# Designing a minibinder against a DUF2288 protein

The target is a DUF2288 domain-containing protein from Pseudomonadota, and the sequence used here may be a single domain of it.

Target sequence: MTNPKEILRAKVNLETAQMQWREMQRYFASGAAIFVAPELDLVETAYQMSEDNAPLISQWMAAGQFGKVTDEQAQVWWDADAVLWAVVVSPWVLVQPAGDDN

Starting binder, 64 residues: QSEESRRKRRYREAFEVLIRALEENPGDTELASELFRKIMAARETYPDLYEEFAERFLAVRAAA

Modelled complex:
């Protein structure tokens, strides 16, 4: 039997896309681009953010696994013409580099 | 093992969940429309998933 949480997680998963960093500059400029570390599950992270799970988000931020994309990181991705995994959790966009250790 | 392989597996799993949900509630026209759009959007990225799930979607709608 399919439950609402399963359905919502499936919908979030289907919203995940590879996007060029250069195409996300409006999110970066407004401070809405959020880095998600490669060791986190992007879909789970987006789901928990959509549920306003502030304690879990705070844990990730304290561990350096979640937070606004820095100017330095943005420049690295711009220079590399990077493609990142992305999902919109309005008004934010969560972005995750493709990691070799996945 | 690769990030793209993991994403493709997650896509398949998500389509399976939503097809099952539509089978359980065939009158949910919003779910049907949303699922159809997502299947169509997968055509360029994962054409094999598109072909499989387009057929399964049509079968679910025909049985409704």
């Amino acid at each position: 039997m399919t439950n609402p949480k399963e359905i919502l997680r499936a919908k979030v998963n289907l919203e995940t896309a590879q996007m060029q960093w250069r195409e996300m500059q409006r999110y970066f400029a407004s401070g809405a681009a959020i880095f998600v570390a490669p060791e986190l599950d992007l879909v789970e992270t987006a789901y928990q953010m959509s549920e306003d799970n502030a304690p879990l988000i705070s844990q990730w931020m304290a561990a350096g696994q979640f937070g606004k994309v820095t100017d330095e990181q943005a420049q690295v991705w711009w220079d590399a013409d990077a493609v990142l995994w992305a999902v919109v959790v309005s008004p934010w966009v969560l972005v995750q580099p493709a990691g070799d250790d996945n | 093992q690769s990030e793209e392989s993991r994403r493709k597996r997650r896509y398949r799993e998500a389509f399976e969940v939503l097809i099952r949900a539509l089978e359980e509630n065939p009158g949910d026209t919003e779910l049907a429309s949303e699922l159809f759009r997502k299947i169509m959007a997968a055509r360029e990225t994962y054409p094999d998933l598109y072909e499989e799930f387009a057929e399964r979607f049509l079968a679910v709608r025909a049985a409704a």

The site runs from the target's N-terminus along a helix bearing Glu6, Ile7, Ala10, Lys11, Asn13, Leu14 and Glu15, then on to Thr16 in a loop and Trp85 in a strand. The binder lays its first helix along this surface, while its second helix offers Glu34 and Lys38 for salt bridges with target Lys11 and Glu15.

All structures and binding outcomes here are computed predictions rather than measurements.

## 1. Ala42 to Tyr

Introduced into this binder, Ala42 to Tyr is a large improvement for predicted binding. The alanine, in the second helix, makes no lasting contact with the target. Tyrosine reaches target Leu14, resting against it and hydrogen bonding to its backbone. Binder Tyr11 also gains contact with target Asn13 and a further hydrogen bond to Thr16, so the larger residue seems to tighten the whole patch. This becomes the working design.

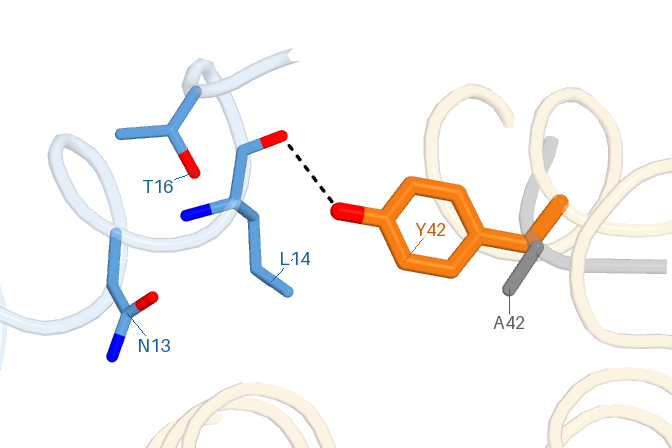
Ala42 to Tyr beside target Asn13, Leu14 and Thr16, with the old side chain gray, the new one orange and target residues blue. Dashes in these pictures mark polar contacts in a single prediction; a bond that most other predictions lack is treated as absent in the text.

## 2. Tyr11 to Phe

Tyr11 to Phe is likely a large setback for modelled binding. In the first helix, Tyr11 lies against target Asn13 and Leu14 and hydrogen bonds to Thr16. With phenylalanine, the binder cannot be placed reliably. Only the hydroxyl is removed, which suggests that hydrogen bonding here anchors the interface. Tyr11 stays.

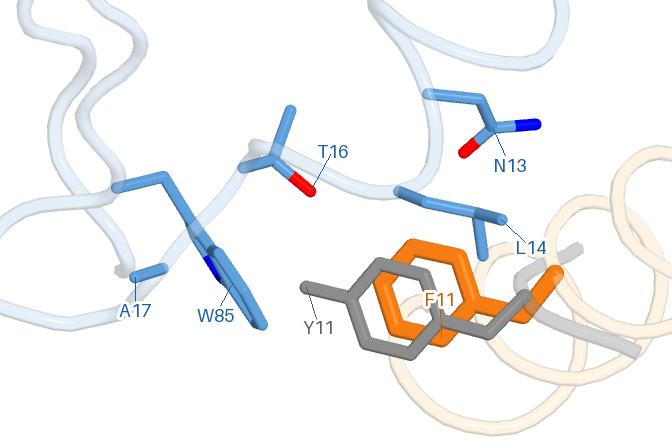
Tyr11 to Phe near target Asn13, Leu14 and Thr16.

## 3. Glu3 to Phe, Arg7 to Met, Glu24 to Arg

Glu3 to Phe, Arg7 to Met and Glu24 to Arg leave a much weaker predicted binder. Glu3 and Arg7 meet target Trp85 at one end of the first helix, and Glu24 hydrogen bonds to target Thr2 at the other. The candidate has no dependable placement, perhaps because both ends are disturbed, and it is dropped.

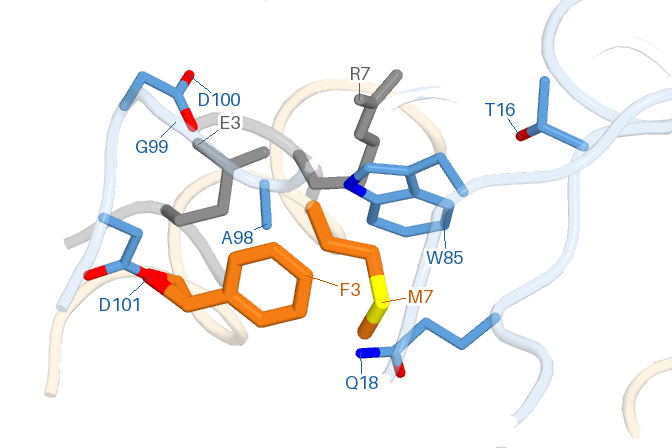
Glu3 to Phe and Arg7 to Met near target Trp85, Ala98 and Gly99.

## 4. Glu3 to Arg, Val17 to Asn, Ala21 to Asn

Introduced together, Glu3 to Arg, Val17 to Asn and Ala21 to Asn are a large predicted setback. Val17 sits against target Glu6 and Ala10, and Ala21 against Thr2 and Ile7. Polar amides may fit these close contacts poorly, though replacing Glu3, which hydrogen bonds to target Trp85, could also matter. No convincing complex emerges, and the working design stands.

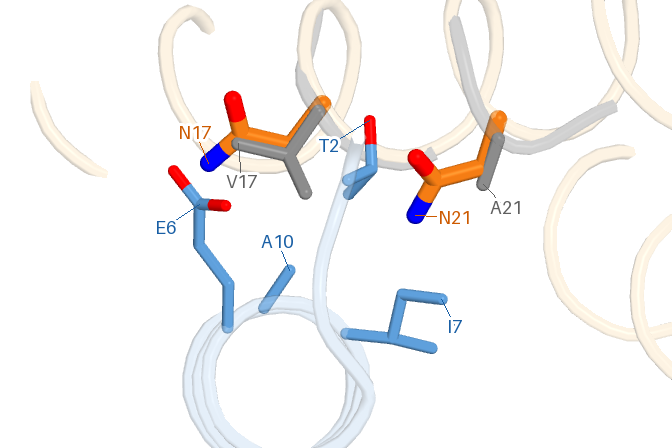
Val17 to Asn and Ala21 to Asn, overlaid on the earlier design's pose, with target Thr2, Glu6, Ile7 and Ala10.

## 5. Tyr11 to Lys

Tyr11 to Lys is likely an improvement for computed binding. Lysine preserves the contact with target Leu14 and the hydrogen bonds to Thr16, and adds a bond to the Asn13 backbone and contact with Trp85. Its flexible chain and terminal amine plausibly suit backbone carbonyls, supplying the donor that phenylalanine lacks. Binder Arg7 also gains a hydrogen bond to target Gln96. Lys11 joins the working design.

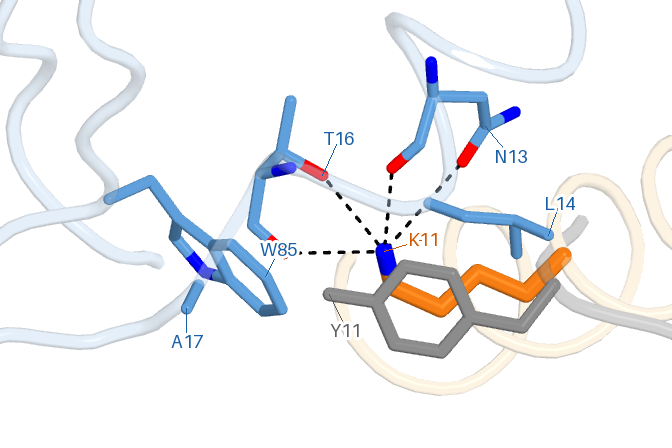
Tyr11 to Lys among target Asn13, Leu14, Thr16 and Trp85.

## 6. Arg7 to Lys, Glu34 to Leu, Tyr42 to Ile

Arg7 to Lys, Glu34 to Leu and Tyr42 to Ile leave the binder far weaker in prediction. Lys7 still meets target Trp85 but loses the bond to Gln96. Leu34 touches target Lys11 without a salt bridge, and Ile42 no longer holds target Leu14. Each change removes a polar interaction, so the blame cannot be divided. None is kept.

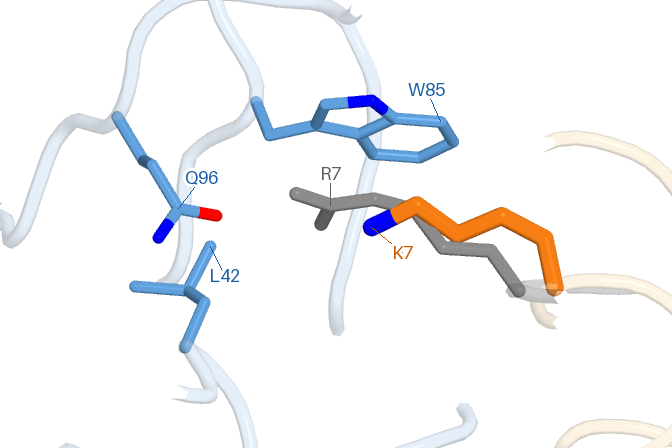
Arg7 to Lys with target Leu42, Trp85 and Gln96.

## 7. Tyr42 to Phe

Made in the working design, Tyr42 to Phe is a setback for predicted binding. The ring still rests on target Leu14, but the backbone hydrogen bond goes, and binder Lys11 loses contact with target Trp85. The hydroxyl appears to provide part of tyrosine's benefit, and Tyr42 is retained.

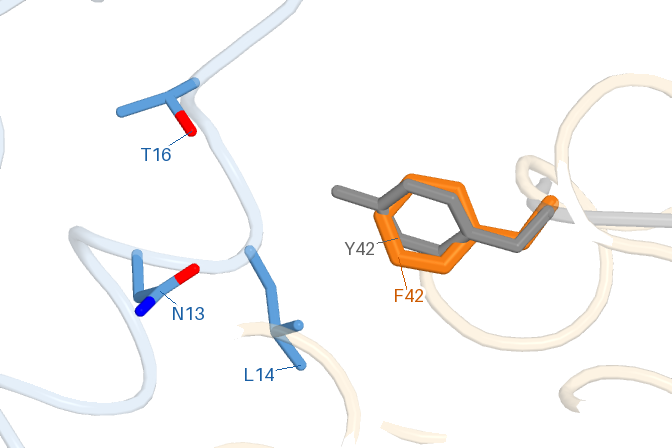
Tyr42 to Phe beside target Asn13, Leu14 and Thr16.

## 8. Phe15 to Leu

Phe15 to Leu is likely a wash for modelled binding. Either side chain reaches target Leu14 from the first helix, so an aromatic ring seems unnecessary. Binder Val17 and Lys38 lose packing against target Ile7 and Glu15 at no evident cost. The working design keeps Phe15.

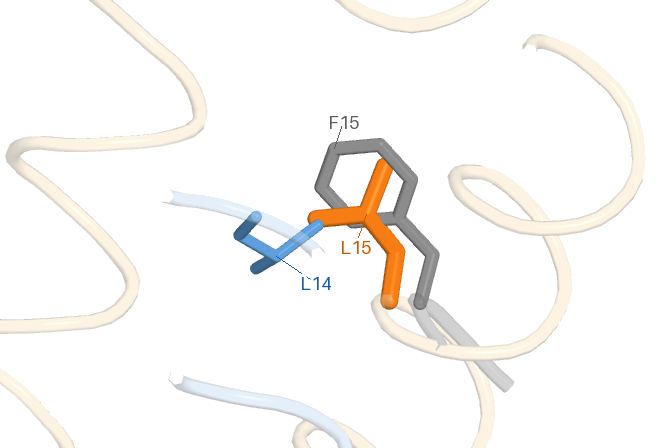
Phe15 to Leu next to target Leu14.

## 9. Glu4 to Gly, Arg7 to Leu, Phe15 to Met

Glu4 to Gly, Arg7 to Leu and Phe15 to Met are expected to leave a much weaker binder. Glu4 only grazes target Gln18 and Trp85, and glycine gives that up and may loosen the helix. Leu7 keeps target Trp85 but cannot hydrogen bond to Gln96, while Met15 still covers target Leu14. This candidate cannot separate the effects, and it is set aside.

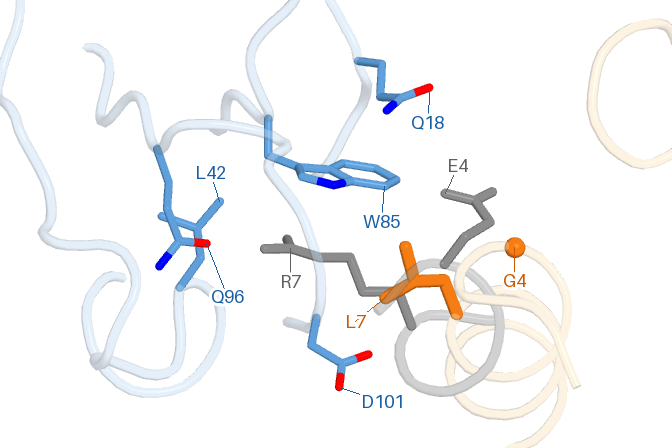
Arg7 to Leu and Glu4 to Gly near target Gln18, Trp85 and Gln96.

## 10. Arg7 to Leu

Introduced alone, Arg7 to Leu is a large setback for computed binding. Leucine contacts target Trp85 and Asn102, but the Gln96 hydrogen bond disappears, as do those from binder Glu3 to target Gly99 and from binder Arg10 to target Asn13. Arginine's polar tip probably helps seat this end of the helix, and its loss could be enough to explain candidate 9. Arg7 stays.

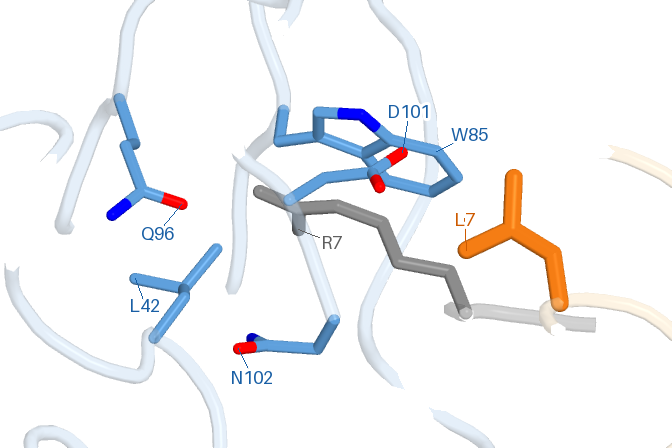
Arg7 to Leu with target Trp85, Gln96 and Asn102.

## 11. Leu18 to Pro, Ala21 to Val, Glu24 to Asp

Leu18 to Pro, Ala21 to Val and Glu24 to Asp are likely a major setback for predicted binding. Leu18 normally nestles among target Ile7, Ala10 and Lys11. Proline could break the helix there, valine could crowd target Thr2 and Ile7, and aspartate shortens the reach to Thr2. With no trustworthy placement, these remain guesses, and the changes are discarded.

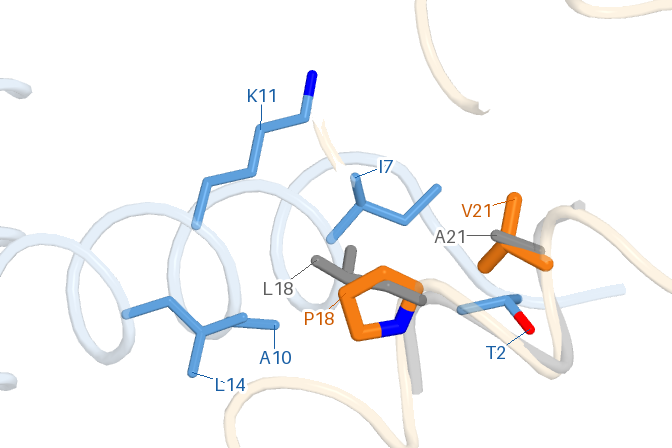
Leu18 to Pro and Ala21 to Val, overlaid on the earlier design's pose, with target Thr2, Ile7, Ala10 and Lys11.

## 12. Phe15 to Gln

Phe15 to Gln leaves a weaker predicted binder. Glutamine still touches target Leu14, but binder Lys11 comes away from target Trp85. Since leucine is tolerated here, the likely problem is a polar amide facing a hydrophobic side chain. Phe15 remains.

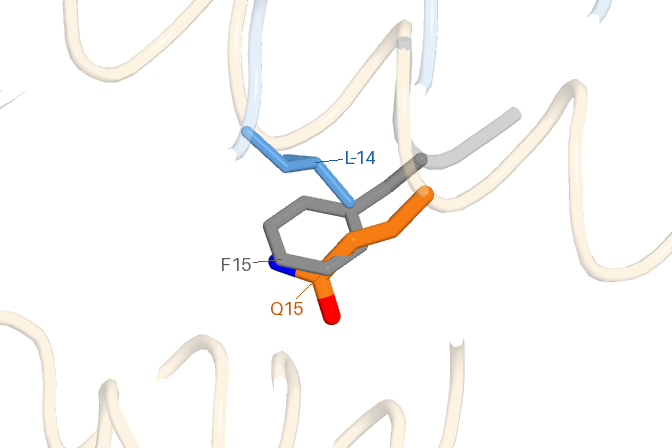
Phe15 to Gln next to target Leu14.

## 13. Ser2 to Lys, Arg7 to Phe, Glu24 to Asp

Brought in together, Ser2 to Lys, Arg7 to Phe and Glu24 to Asp are a setback for modelled binding. Binder position 2, in a loop, has no persistent contact before or after. Phe7 lies against target Trp85 without bonding to Gln96. Asp24 holds the target Thr2 backbone but loses the other Thr2 bond and the Met1 contact. Either position could be responsible, and nothing is carried forward.

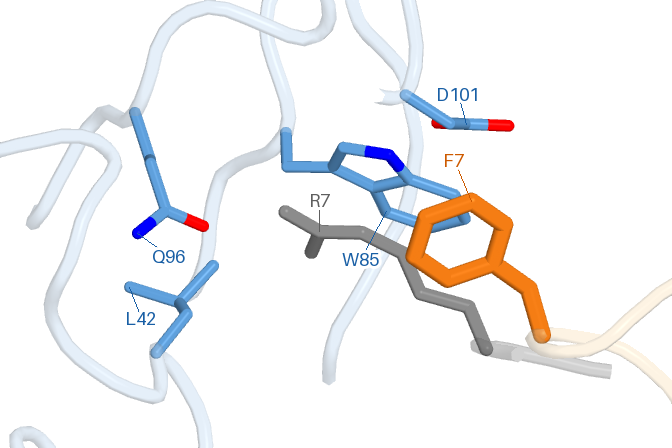
Arg7 to Phe near target Trp85 and Gln96.

## 14. Arg10 to Glu

Arg10 to Glu is likely an improvement, according to the prediction. Arg10, in the first helix, has a salt bridge with target Asp41, contact with Val43 and a backbone hydrogen bond to Asn13, whereas glutamate merely brushes Asn13. The contacts do not explain the gain. Glu10 enters the working design.

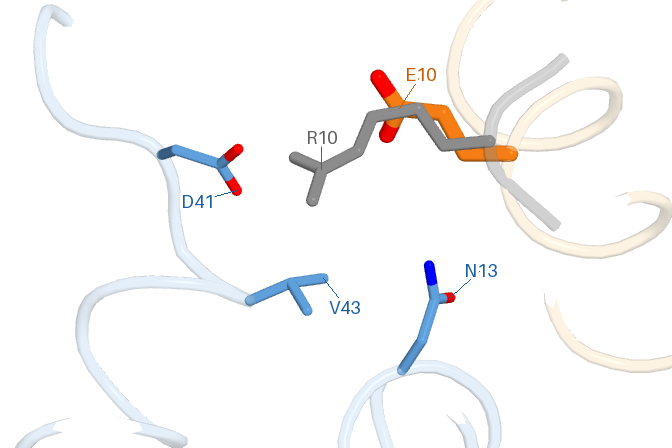
Arg10 to Glu with target Asn13, Asp41 and Val43.

## 15. Arg20 to Lys

Arg20 to Lys leaves an equally good predicted binder. Both residues only skim target Thr2 from the first helix and both are positively charged, which fits the lack of effect. The working design is unchanged.

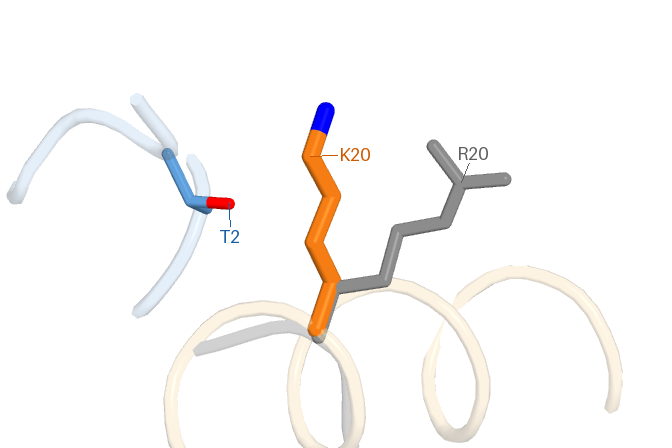
Arg20 to Lys near target Thr2.

## 16. Tyr42 to Phe

Introduced now alongside Glu10, Tyr42 to Phe is again a predicted setback. Tyrosine here hydrogen bonds to the backbone of target Leu14 and Thr16, while phenylalanine keeps only the nonpolar contact with Leu14. Binder Lys11 once more loses target Trp85. The repeat strengthens the case for the hydroxyl, and Tyr42 stays.

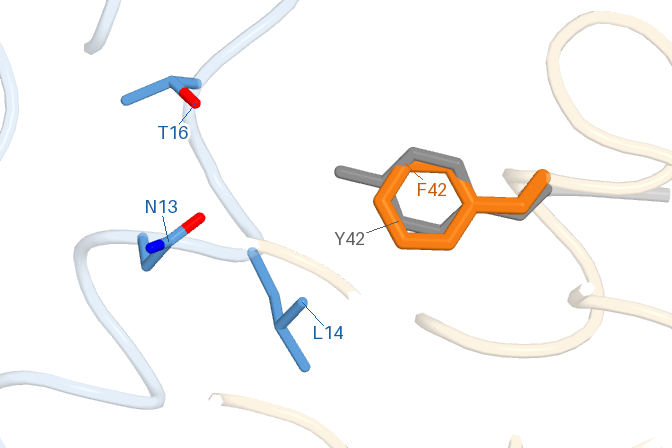
Tyr42 to Phe with target Asn13, Leu14 and Thr16.

## 17. Val17 to Thr, Arg20 to Lys, Thr45 to Ser

Val17 to Thr, Arg20 to Lys and Thr45 to Ser are likely an improvement for computed binding. Thr17 keeps target Glu6 and Ala10 but loses Ile7, Lys20 hardly reaches target Thr2, and position 45 in the second helix makes no regular contact either way. The contacts offer no clear reason. Arg20 to Lys is neutral alone, which points to the other changes or the combination. All three are adopted.

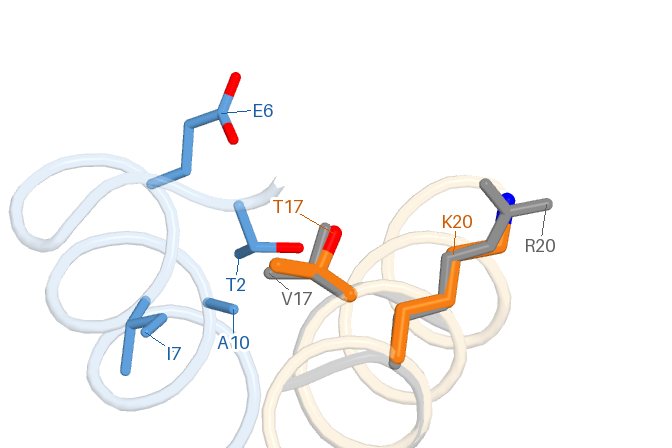
Val17 to Thr and Arg20 to Lys near target Thr2, Glu6, Ile7 and Ala10.

## 18. Leu18 to Phe, Ala21 to Gly, Glu24 to Ile

Leu18 to Phe, Ala21 to Gly and Glu24 to Ile leave a far weaker predicted binder whose position on the target is uncertain. Phenylalanine may be too bulky beside target Ile7, Ala10 and Lys11, glycine removes the methyl facing Thr2 and Ile7, and isoleucine's side chain cannot hydrogen bond to Thr2. Any of these might contribute, and none is kept.

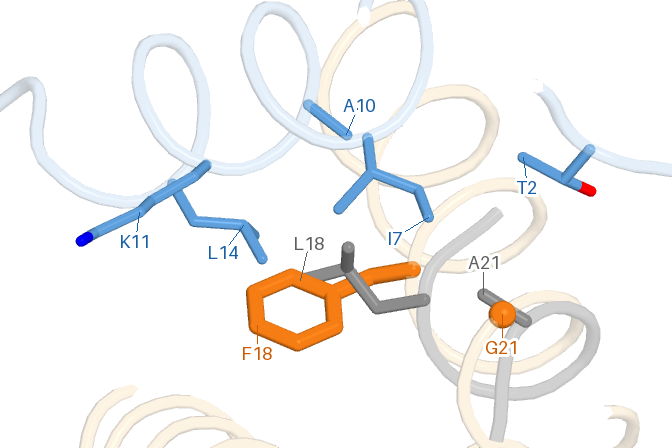
Leu18 to Phe and Ala21 to Gly, overlaid on the earlier design's pose, with target Thr2, Ile7, Ala10 and Lys11.

## The resulting design

Candidate 17 is the best overall and is predicted to bind far better than the start. It carries Arg10 to Glu, Tyr11 to Lys, Val17 to Thr, Arg20 to Lys, Ala42 to Tyr and Thr45 to Ser.

Final sequence: QSEESRRKREKREAFETLIKALEENPGDTELASELFRKIMAYRESYPDLYEEFAERFLAVRAAA

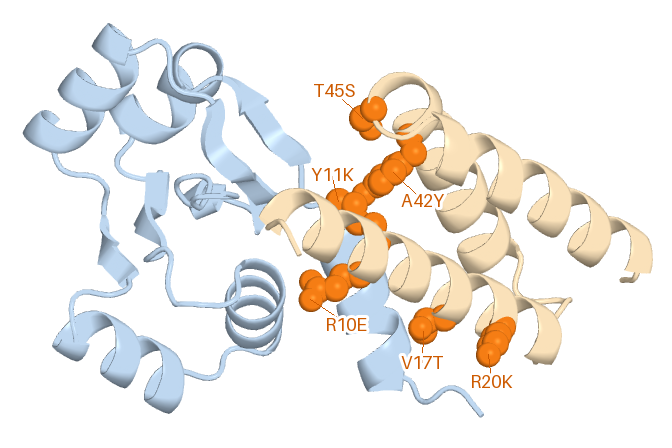
The whole final complex, with the target pale blue, the binder pale orange and side chains that differ from the start as orange spheres.

## What this target wants from a binder

The predictions favor nonpolar cover over target Leu14 combined with hydrogen bonds to the backbone from Asn13 to Thr16. On the binder, that means tyrosine at 42, a donor at 11, where lysine outperforms tyrosine, and a hydrophobic residue such as phenylalanine or leucine at 15. They also favor arginine at 7, spanning target Trp85 and Gln96, and glutamate over arginine at 10, for reasons that are unclear. Position 20 accepts arginine or lysine.

Support for the rest comes only from combined changes. The favored design has compact Thr17 and Ala21 flanking Leu18 against the target helix, Glu24 bonding to target Thr2, and Glu34 paired with target Lys11. Binder Ala14 and Lys38 also sit in the interface but are untested.

The clearest thing the predictions disfavor is losing the hydrogen-bonding group at binder position 7, 11 or 42, even when the replacement is similar in size. Glutamine at 15 is also best avoided, as are, less certainly, proline or glycine within the first helix and asparagine at 17 and 21.